# Substitutions in a nanobody designed against holo-[acyl-carrier-protein] synthase

The target was holo-[acyl-carrier-protein] synthase from Micrococcales.

Target sequence: MIRGIGIDVVNIERFAETIRRTPALVGRLFTAKESEGLTARSLAARFAAKEALAKALGAPGGLAWHDAVIEGGRGEPPVIRLTGTCADRAAQLGATRWHVSLTHDEPVAQAVVILEG

Starting nanobody, numbered sequentially along the chain: QVQLVESGGGLVQAGGSLRLSCAASERTLSIYTMGWFRQAPGKEREFVAAINWSNGNTDYADSVKGRFTISRDNNKNTISLQMNSLKPEDTAVYYCAATQFAMGLRDEDIYQHWGQGTQVTVSS

In silico complex, binder last:
Amino acid sequence: MIRGIGIDVVNIERFAETIRRTPALVGRLFTAKESEGLTARSLAARFAAKEALAKALGAPGGLAWHDAVIEGGRGEPPVIRLTGTCADRAAQLGATRWHVSLTHDEPVAQAVVILEG
Amino acid sequence: QVQLVESGGGLVQAGGSLRLSCAASERTLSIYTMGWFRQAPGKEREFVAAINWSNGNTDYADSVKGRFTISRDNNKNTISLQMNSLKPEDTAVYYCAATQFAMGLRDEDIYQHWGQGTQVTVSS
């Protein structure tokens, strides 16, 4: 059963401007491992994934950025690993599996998240 | 270019109520989460409440849960903060803010647009 669905679209240049203006935001949005070596385009797509996840969870507030870690890439399908606040919320919704898909085509990056349970 | 204008601040006695409003200049609030922050003299600005415009989901700081209610009005392009059972500790300048982010809503650094603030003073 689908327990949630979320989609997000991120303007890549506006995202890059935001993190350039507030560099500390990168560490707030991503773990060091998540952000290491990634371009602004790649970070924008992963940000879209975290945002799509938050929407799939019902955007309840209180969700921590590092509790939703995007793994994979470079020929591997991306996956989301949930812990803490995000895992707790997924459990409240009866979700036991989740799926993510990412894409980008200038000027935007997009992500969709589906929760199943 | 979103402009936010707060109103409804004032002086009220402890135990009283006050309703703040925030009007937005943009018609496309559906992509935003709207929030209220407050800053007391000599203190850091702190999160009060937020509402996701599209689905109506809310979040509240622990210090205001049960006393404050955030709401939205699609027709007037506004959000409101109903503040009941006010305490002297609620005295602050209250700011309306908006963000396109759905996560991290208690972090003021993600809010992209801010109003100029409205003073709320709660006397003992």
């Amino acid at each position: 059963m689908i327990r949630g669905i979320g989609i997000d679209v991120v303007n890549i240049e506006r995202f890059a401007e935001t993190i350039r203006r507030t560099p500390a935001l990168v560490g707030r949005l991503f773990t060091a491992k998540e952000s290491e070596g990634l371009t602004a385009r790649s970070l924008a797509a992963r940000f879209a994934a975290k945002e799509a996840l938050a929407k799939a969870l019902g955007a309840p507030g209180g969700l921590a950025w590092h509790d939703a870690v995007i793994e994979g890439g470079r020929g591997e399908p991306p996956v989301i690993r949930l812990t803490g606040t995000c895992a707790d919320r997924a459990a409240q919704l009866g979700a036991t599996r989740w799926h993510v898909s990412l894409t980008h085509d200038e000027p935007v990056a997009q992500a969709v998240v589906i929760l199943e349970g | 270019q979103v402009q936010l204008v707060e109103s409804g601040g004032g002086l009220v006695q402890a135990g009283g109520s006050l309703r703040l409003s925030c009007a937005a200049s943009e018609r496309t609030l559906s992509i935003y989460t709207m929030g209220w922050f407050r800053q007391a003299p000599g203190k850091e600005r702190e999160f009060v409440a937020a509402i996701n415009w599209s689905n109506g989901n809310t979040d509240y700081a622990d210090s205001v849960k049960g006393r404050f209610t955030i709401s939205r009005d699609n027709n007037k392009n506004t959000i409101s903060l109903q503040m009941n059972s006010l305490k002297p500790e609620d005295t602050a300048v209250y700011y309306c803010a908006a963000t396109q982010f759905a996560m991290g809503l208690r972090d003021e650094d993600i809010y992209q647009h801010w109003g100029q603030g409205t003073q709320v003073t709660v006397s003992s």

Binding was never measured; all structures and outcomes here are computed predictions.

## CDR3 around target Arg28, Phe47 and Glu51

Trial 1 introduced p.Ala102Lys in the binder's CDR3, where the alanine backbone hydrogen-bonded to target Glu51. Predicted binding was essentially unchanged, and the starting design remained the current lead. Lysine kept that bond and rested against Glu51 without forming a salt bridge, while binder Met103 gained contact with target Leu53.

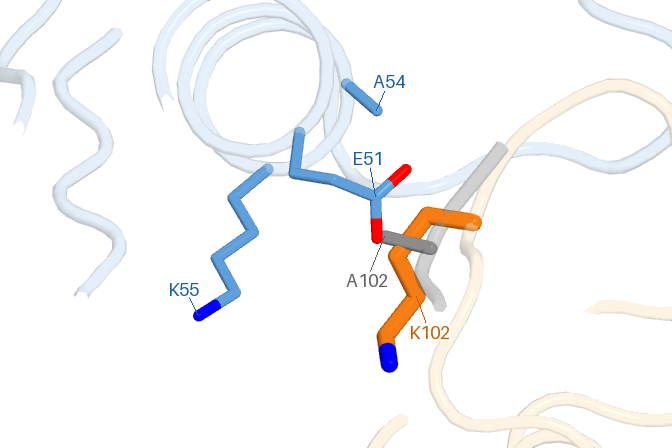
The p.Ala102Lys site, with the old side chain in gray, the new one in orange, and target Glu51, Ala54 and Lys55 in blue. Here and below, any dashes link polar atoms that lie close in one sampled model; the text follows the consensus of the predictions, so the two can differ.

In trial 2, p.Phe101Pro removed a CDR3 ring that lay against target Phe47 and Trp65. The calculation had no clear preference, so phenylalanine stayed. Proline retained the Phe47 contact, and binder Ile110 now met Trp65, possibly compensating for the ring.

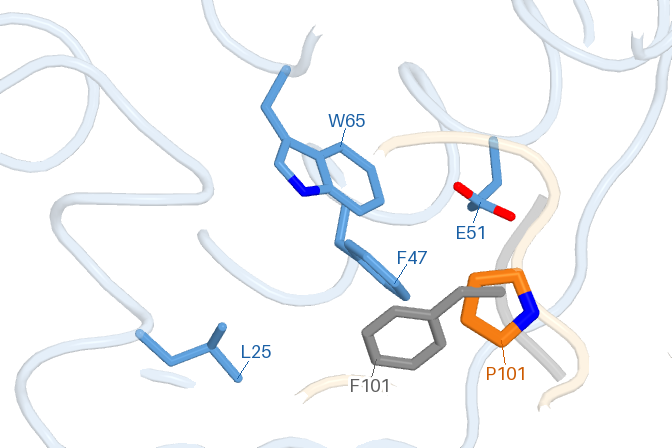
The p.Phe101Pro site with target Leu25, Phe47, Glu51 and Trp65.

Trial 3 tested p.Asp107Gln at a CDR3 residue salt-bridged to target Arg28. The variant was about as likely to bind, by the model, and was not kept. Glutamine only grazed target Arg28 and Trp65, suggesting that the bridge had offered little net benefit.

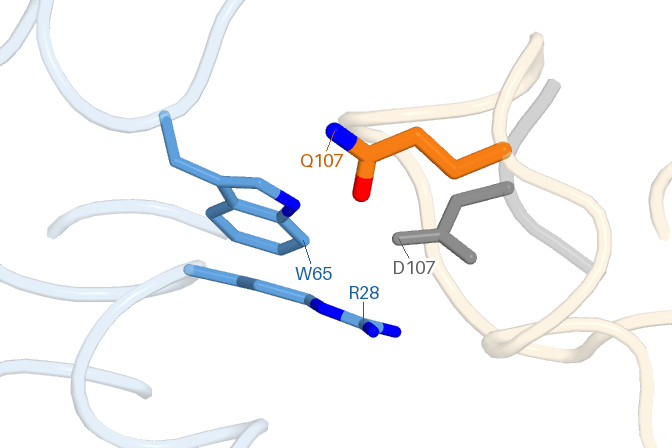
The p.Asp107Gln site with target Arg28 and Trp65.

Trial 4 combined p.Ala102Val/p.Ile110Leu/p.Gln112Arg in CDR3. Ala102 had its backbone bond to target Glu51, Ile110 brushed target Leu25, and Gln112 had no stable partner. The combination was predicted to improve binding and became the current lead.

Val102 kept the bond and added packing against target Ala54, Lys55 and Ala59. Leu110 settled on target Phe47 and Trp65, and Arg112 lay against target Arg14 despite their like charges. Elsewhere, binder Asn55 and Asp109 gained hydrogen bonds to target Ala59 and Thr22, respectively, while binder Asn57 lost its bond to target Gly58. Added nonpolar packing may explain the gain, although this trial could not apportion credit.

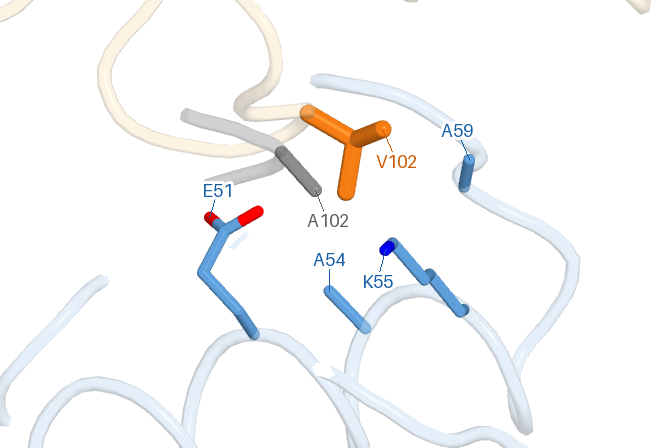
The p.Ala102Val site with target Glu51, Ala54, Lys55 and Ala59.

In trial 5, p.Phe101Ala truncated the ring that now contacted target Phe47 and Glu51. The calculation favored this substitution, and it was carried forward. Alanine scarcely reached Glu51, and binder Tyr32 lost contact with target Lys55. The contacts did not explain the gain, though the ring may have crowded the site or shielded the glutamate from water.

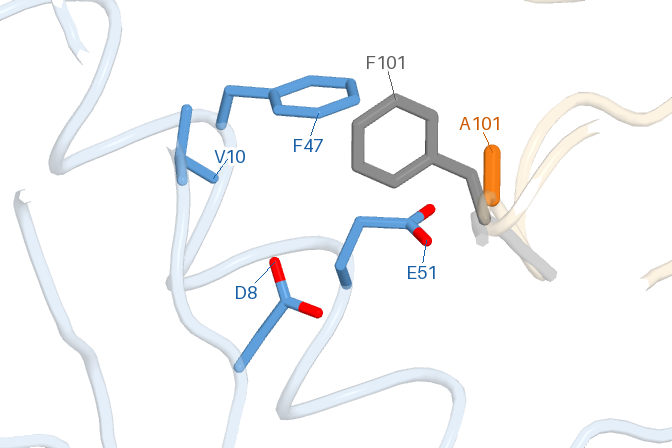
The p.Phe101Ala site with target Asp8, Val10, Phe47 and Glu51.

## CDR2 and the CDR3 flanks

Trial 6 placed p.Thr58Val in CDR2, where threonine lightly touched target Pro60. No appreciable change in binding was predicted, and the current lead stood. Valine made no persistent target contact, consistent with a peripheral position.

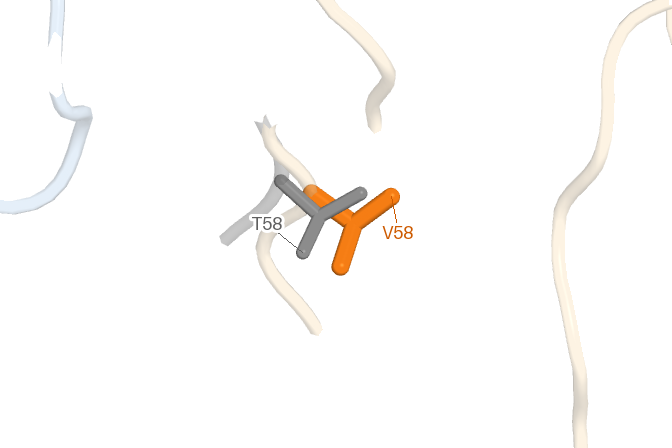
The p.Thr58Val site, with no target residue near enough to be drawn.

Trial 7 introduced p.Asn55Lys/p.Leu110Met/p.Arg112His. In CDR2, Asn55 hydrogen-bonded to the target backbone at Gly58 and Ala59. Leu110 contacted target Phe47 and Trp65, and Arg112 lay against target Arg14, near Arg21. The set was predicted to impair binding and was dropped.

Lys55 merely skimmed target Gly58, Met110 met target Leu25 and Phe47, and His112 hardly reached target Thr18. Hydrogen bonds from binder Asp107 to target Trp65 and from binder Asp109 to target Thr22 also disappeared. The lost bonds and Trp65 packing were plausible causes, but no substitution was isolated.

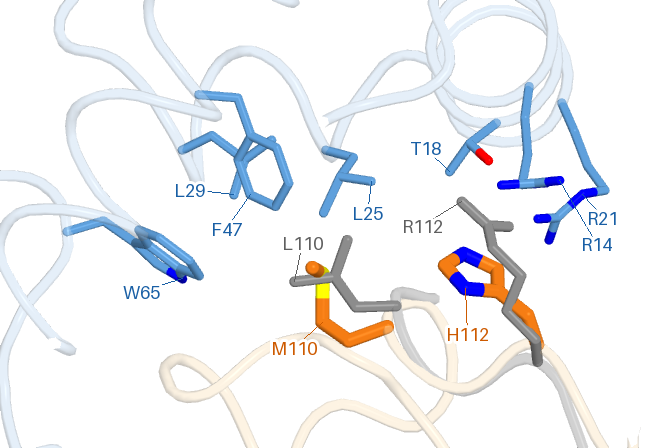
The p.Leu110Met/p.Arg112His sites with target Arg14, Thr18, Arg21, Leu25, Leu29, Phe47 and Trp65.

In trial 8, p.Ala101Trp replaced the alanine that just reached target Glu51. By the model, this variant was less likely to bind, so alanine was retained. Tryptophan packed against target Phe47 and Glu51 as phenylalanine had, suggesting that aromatic bulk here cost more than its contacts returned.

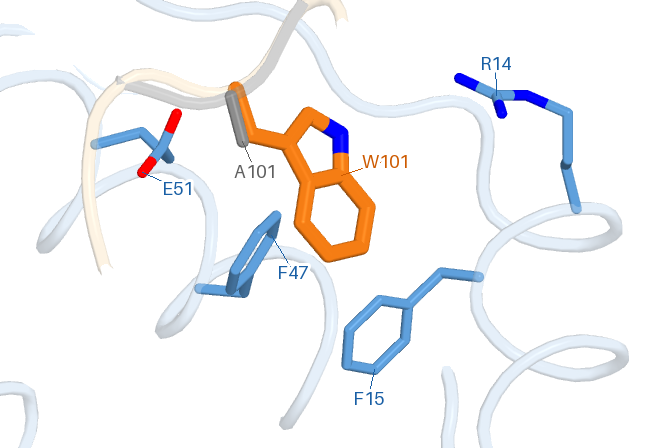
The p.Ala101Trp site with target Arg14, Phe15, Phe47 and Glu51.

## Contacts along the target's helices

Trial 9 tested p.Asn52Phe/p.Asp107Asn/p.Asp109Leu. Asn52 in CDR2 grazed target Ala59, and both CDR3 aspartates formed salt bridges with target Arg28. Asp107 also hydrogen-bonded to target Trp65, while Asp109 bonded to target Thr22 and touched Leu25. The calculation strongly disfavored the combination, which was discarded.

Phe52 rested on target Ala59, Asn107 made only glancing contacts, and Leu109 lay against target Thr22, Leu25 and Arg28. Binder Leu110 exchanged target Phe47 for Leu29, and binder Val102 lost target Ala59. Removing both bridges, or adding bulk that displaced neighboring residues, could have been responsible.

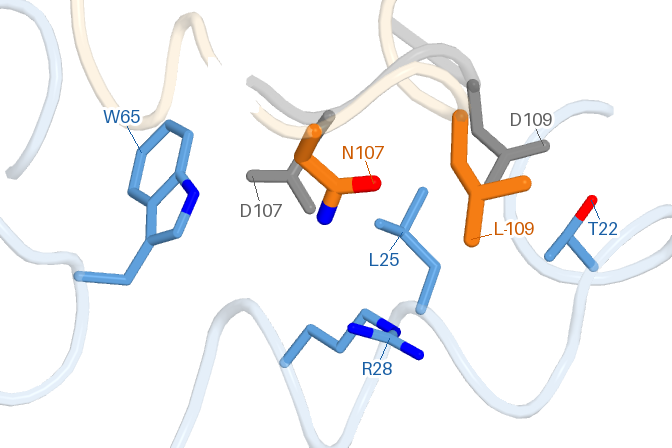
The p.Asp107Asn/p.Asp109Leu sites with target Thr22, Leu25, Arg28 and Trp65.

In trial 10, p.Asp107Val replaced the aspartate that paired with target Arg28 and hydrogen-bonded to Trp65. Binding was predicted to improve, making this the current lead. Valine only brushed target Leu25, Arg28 and Trp65, but the backbone of binder Gly104 gained a hydrogen bond to Trp65. That bond, and less charge beside a nonpolar surface, may have outweighed the contacts lost between binder Val102 and target Ala54 and between binder Asp109 and target Thr22.

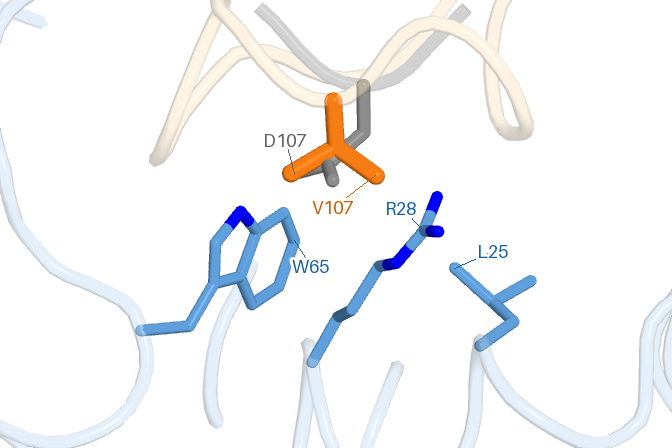
The p.Asp107Val site with target Leu25, Arg28 and Trp65.

Trial 11 made the reversion p.Val102Ala, where valine touched target Lys55 and bonded through its backbone to target Glu51. It was disfavored by the calculation and not adopted. Alanine preserved both interactions, and binder Gly104 gained a backbone bond to target Leu63, so the contacts offered no clear explanation. Valine may simply have filled the space better.

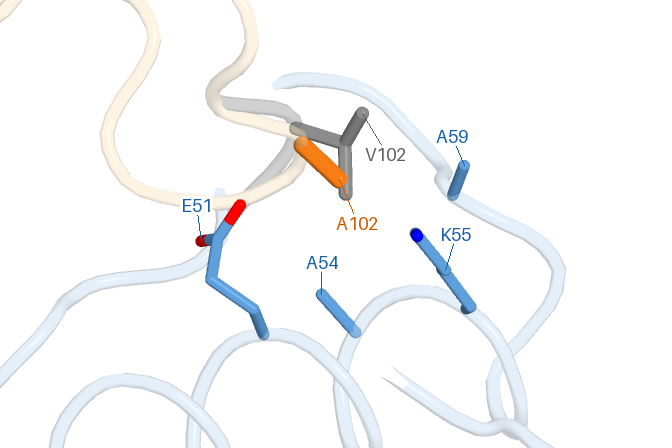
The p.Val102Ala site with target Glu51, Ala54, Lys55 and Ala59.

In trial 12, p.Leu110Ile altered a residue nestled among target Leu25, Leu29, Phe47 and Trp65. The model rated the variant less likely to bind, and leucine stayed. Of those partners, isoleucine kept only Trp65. Branching nearer the backbone probably limited its reach into this hydrophobic patch.

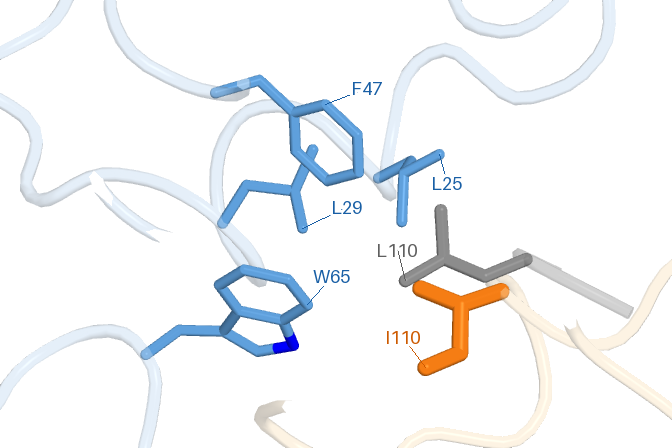
The p.Leu110Ile site with target Leu25, Leu29, Phe47 and Trp65.

Trial 13 applied p.Arg112Ile to the arginine lying against target Arg14. Predicted binding held level, leaving the current lead in place. Isoleucine had no lasting target contact, so relief of charge repulsion and loss of packing may have canceled out.

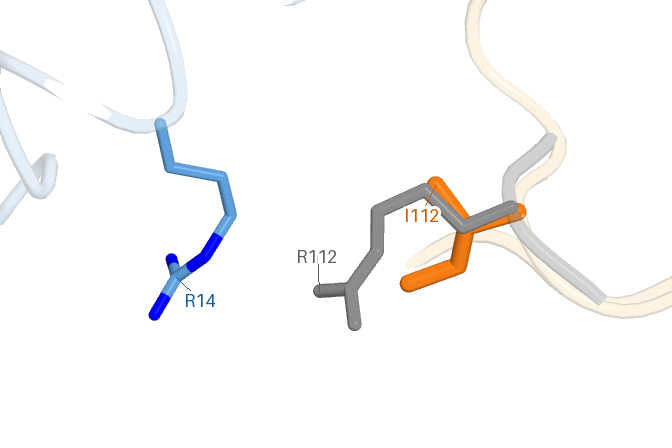
The p.Arg112Ile site with target Arg14.

In trial 14, p.Asp109Gly removed a side chain that touched target Thr22 and Leu25 and formed a salt bridge with Arg28. The variant was more likely to bind, by the model, and became the current lead. Glycine made only faint contact with target Thr18 and Leu25, which did not account for the gain. Its flexibility or small size may have eased the loop's fit. Neither bridge to Arg28 appeared necessary.

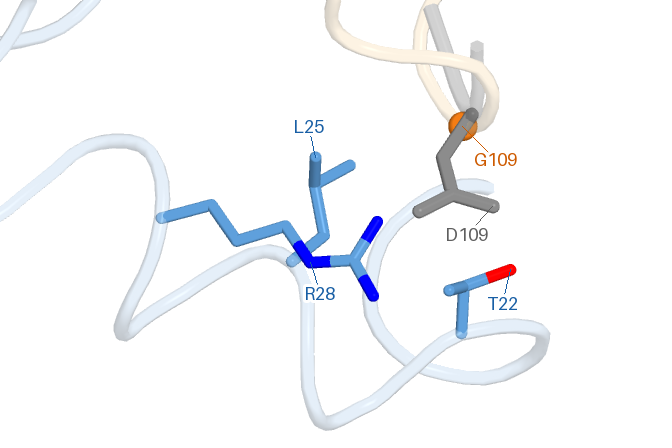
The p.Asp109Gly site with target Thr22, Leu25 and Arg28.

## The target's glycine-rich loop and its surroundings

Trial 15 introduced p.Leu105Ile in CDR3, where leucine lay on target Gly61. The substitution was predicted to impair binding and was set aside. Isoleucine scarcely reached Gly61, binder Val102 lost target Ala59, and the backbone bond to target Leu63 passed from binder Met103 to Gly104. The altered branching probably disturbed how the two loops met.

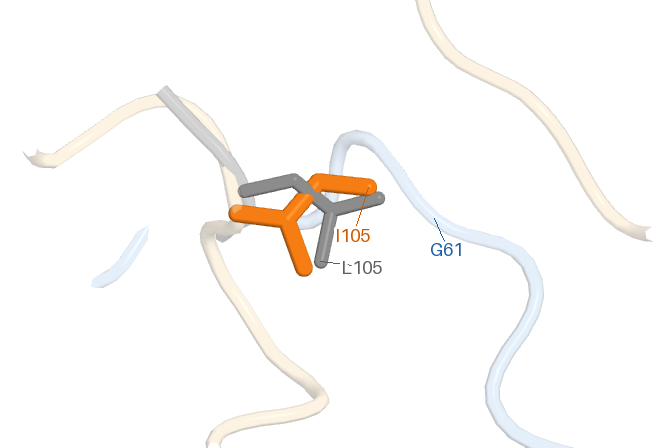
The p.Leu105Ile site with target Gly61.

Trial 16 combined p.Asn57Val/p.Ala101Arg/p.Val102Tyr. Asn57 in CDR2 bonded to the backbone of target Ala59 and rested on Pro60. Ala101 grazed target Glu51 and Trp65, while Val102 bonded to target Glu51 and contacted Lys55 and Ala59. Binding was predicted to be greatly impaired, and the set was rejected.

Val57 only skimmed target Gly61. Arg101 formed a salt bridge with target Asp8, bonded to the Val9 backbone and pressed against Phe47 and Glu51. Tyr102 kept its backbone bond and met target Ala54 and Ala59. The nanobody shifted, breaking the bond from binder Asn55 to target Gly58 and costing binder Met103 its packing on target Ala54 and backbone bond to Leu63. The added bulk may have forced this movement, though individual effects were unresolved.

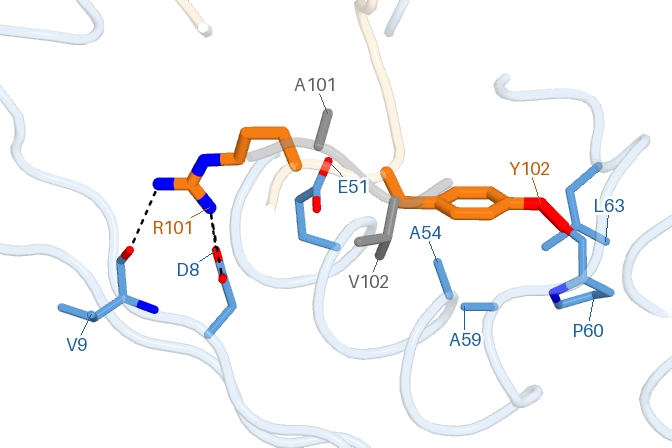
The p.Ala101Arg/p.Val102Tyr sites with target Asp8, Val9, Glu51, Ala54, Ala59, Pro60 and Leu63.

## The interface as a whole

The best design, from trial 14, carried p.Phe101Ala/p.Ala102Val/p.Asp107Val/p.Asp109Gly/p.Ile110Leu/p.Gln112Arg. By the model, it was far more likely to bind than the starting nanobody, and its interface was predicted with confidence.

Final sequence: QVQLVESGGGLVQAGGSLRLSCAASERTLSIYTMGWFRQAPGKEREFVAAINWSNGNTDYADSVKGRFTISRDNNKNTISLQMNSLKPEDTAVYYCAATQAVMGLRVEGLYRHWGQGTQVTVSS

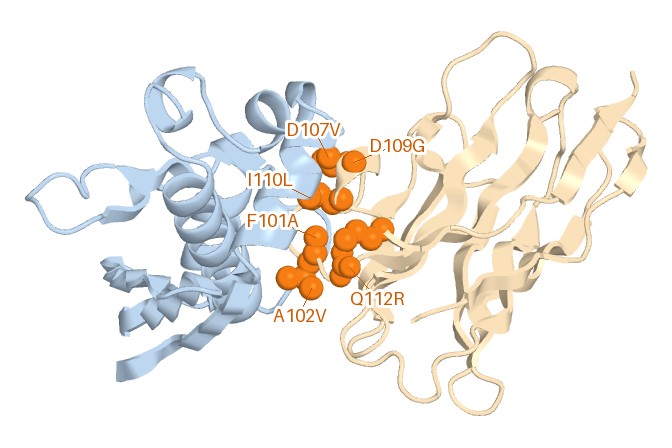
The whole final complex, with the target in pale blue, the binder in pale orange and side chains differing from the start as orange spheres.

The predictions favored a largely nonpolar CDR3 secured by backbone hydrogen bonds to target Glu51, Leu63 and Trp65. Binder position 110 was best served by leucine, spanning target Leu25, Leu29, Phe47 and Trp65. Valine suited binder position 102, against target Lys55 and Ala59, and leucine suited 105, over target Gly61. Binder Met103, never varied, packed against target Lys50, Ala54, Leu63 and Trp65. In CDR2, Asn55 and Asn57 bonded to the target loop's backbone, although neither was tested alone.

The calculation also preferred alanine at binder position 101, valine at 107 and glycine at 109, even at the cost of salt bridges, and was indifferent to the single substitutions at 58 and 112. It argued against aromatic bulk at 101, isoleucine at 105 or 110, and combinations that added contacts while displacing the backbone hydrogen bonds.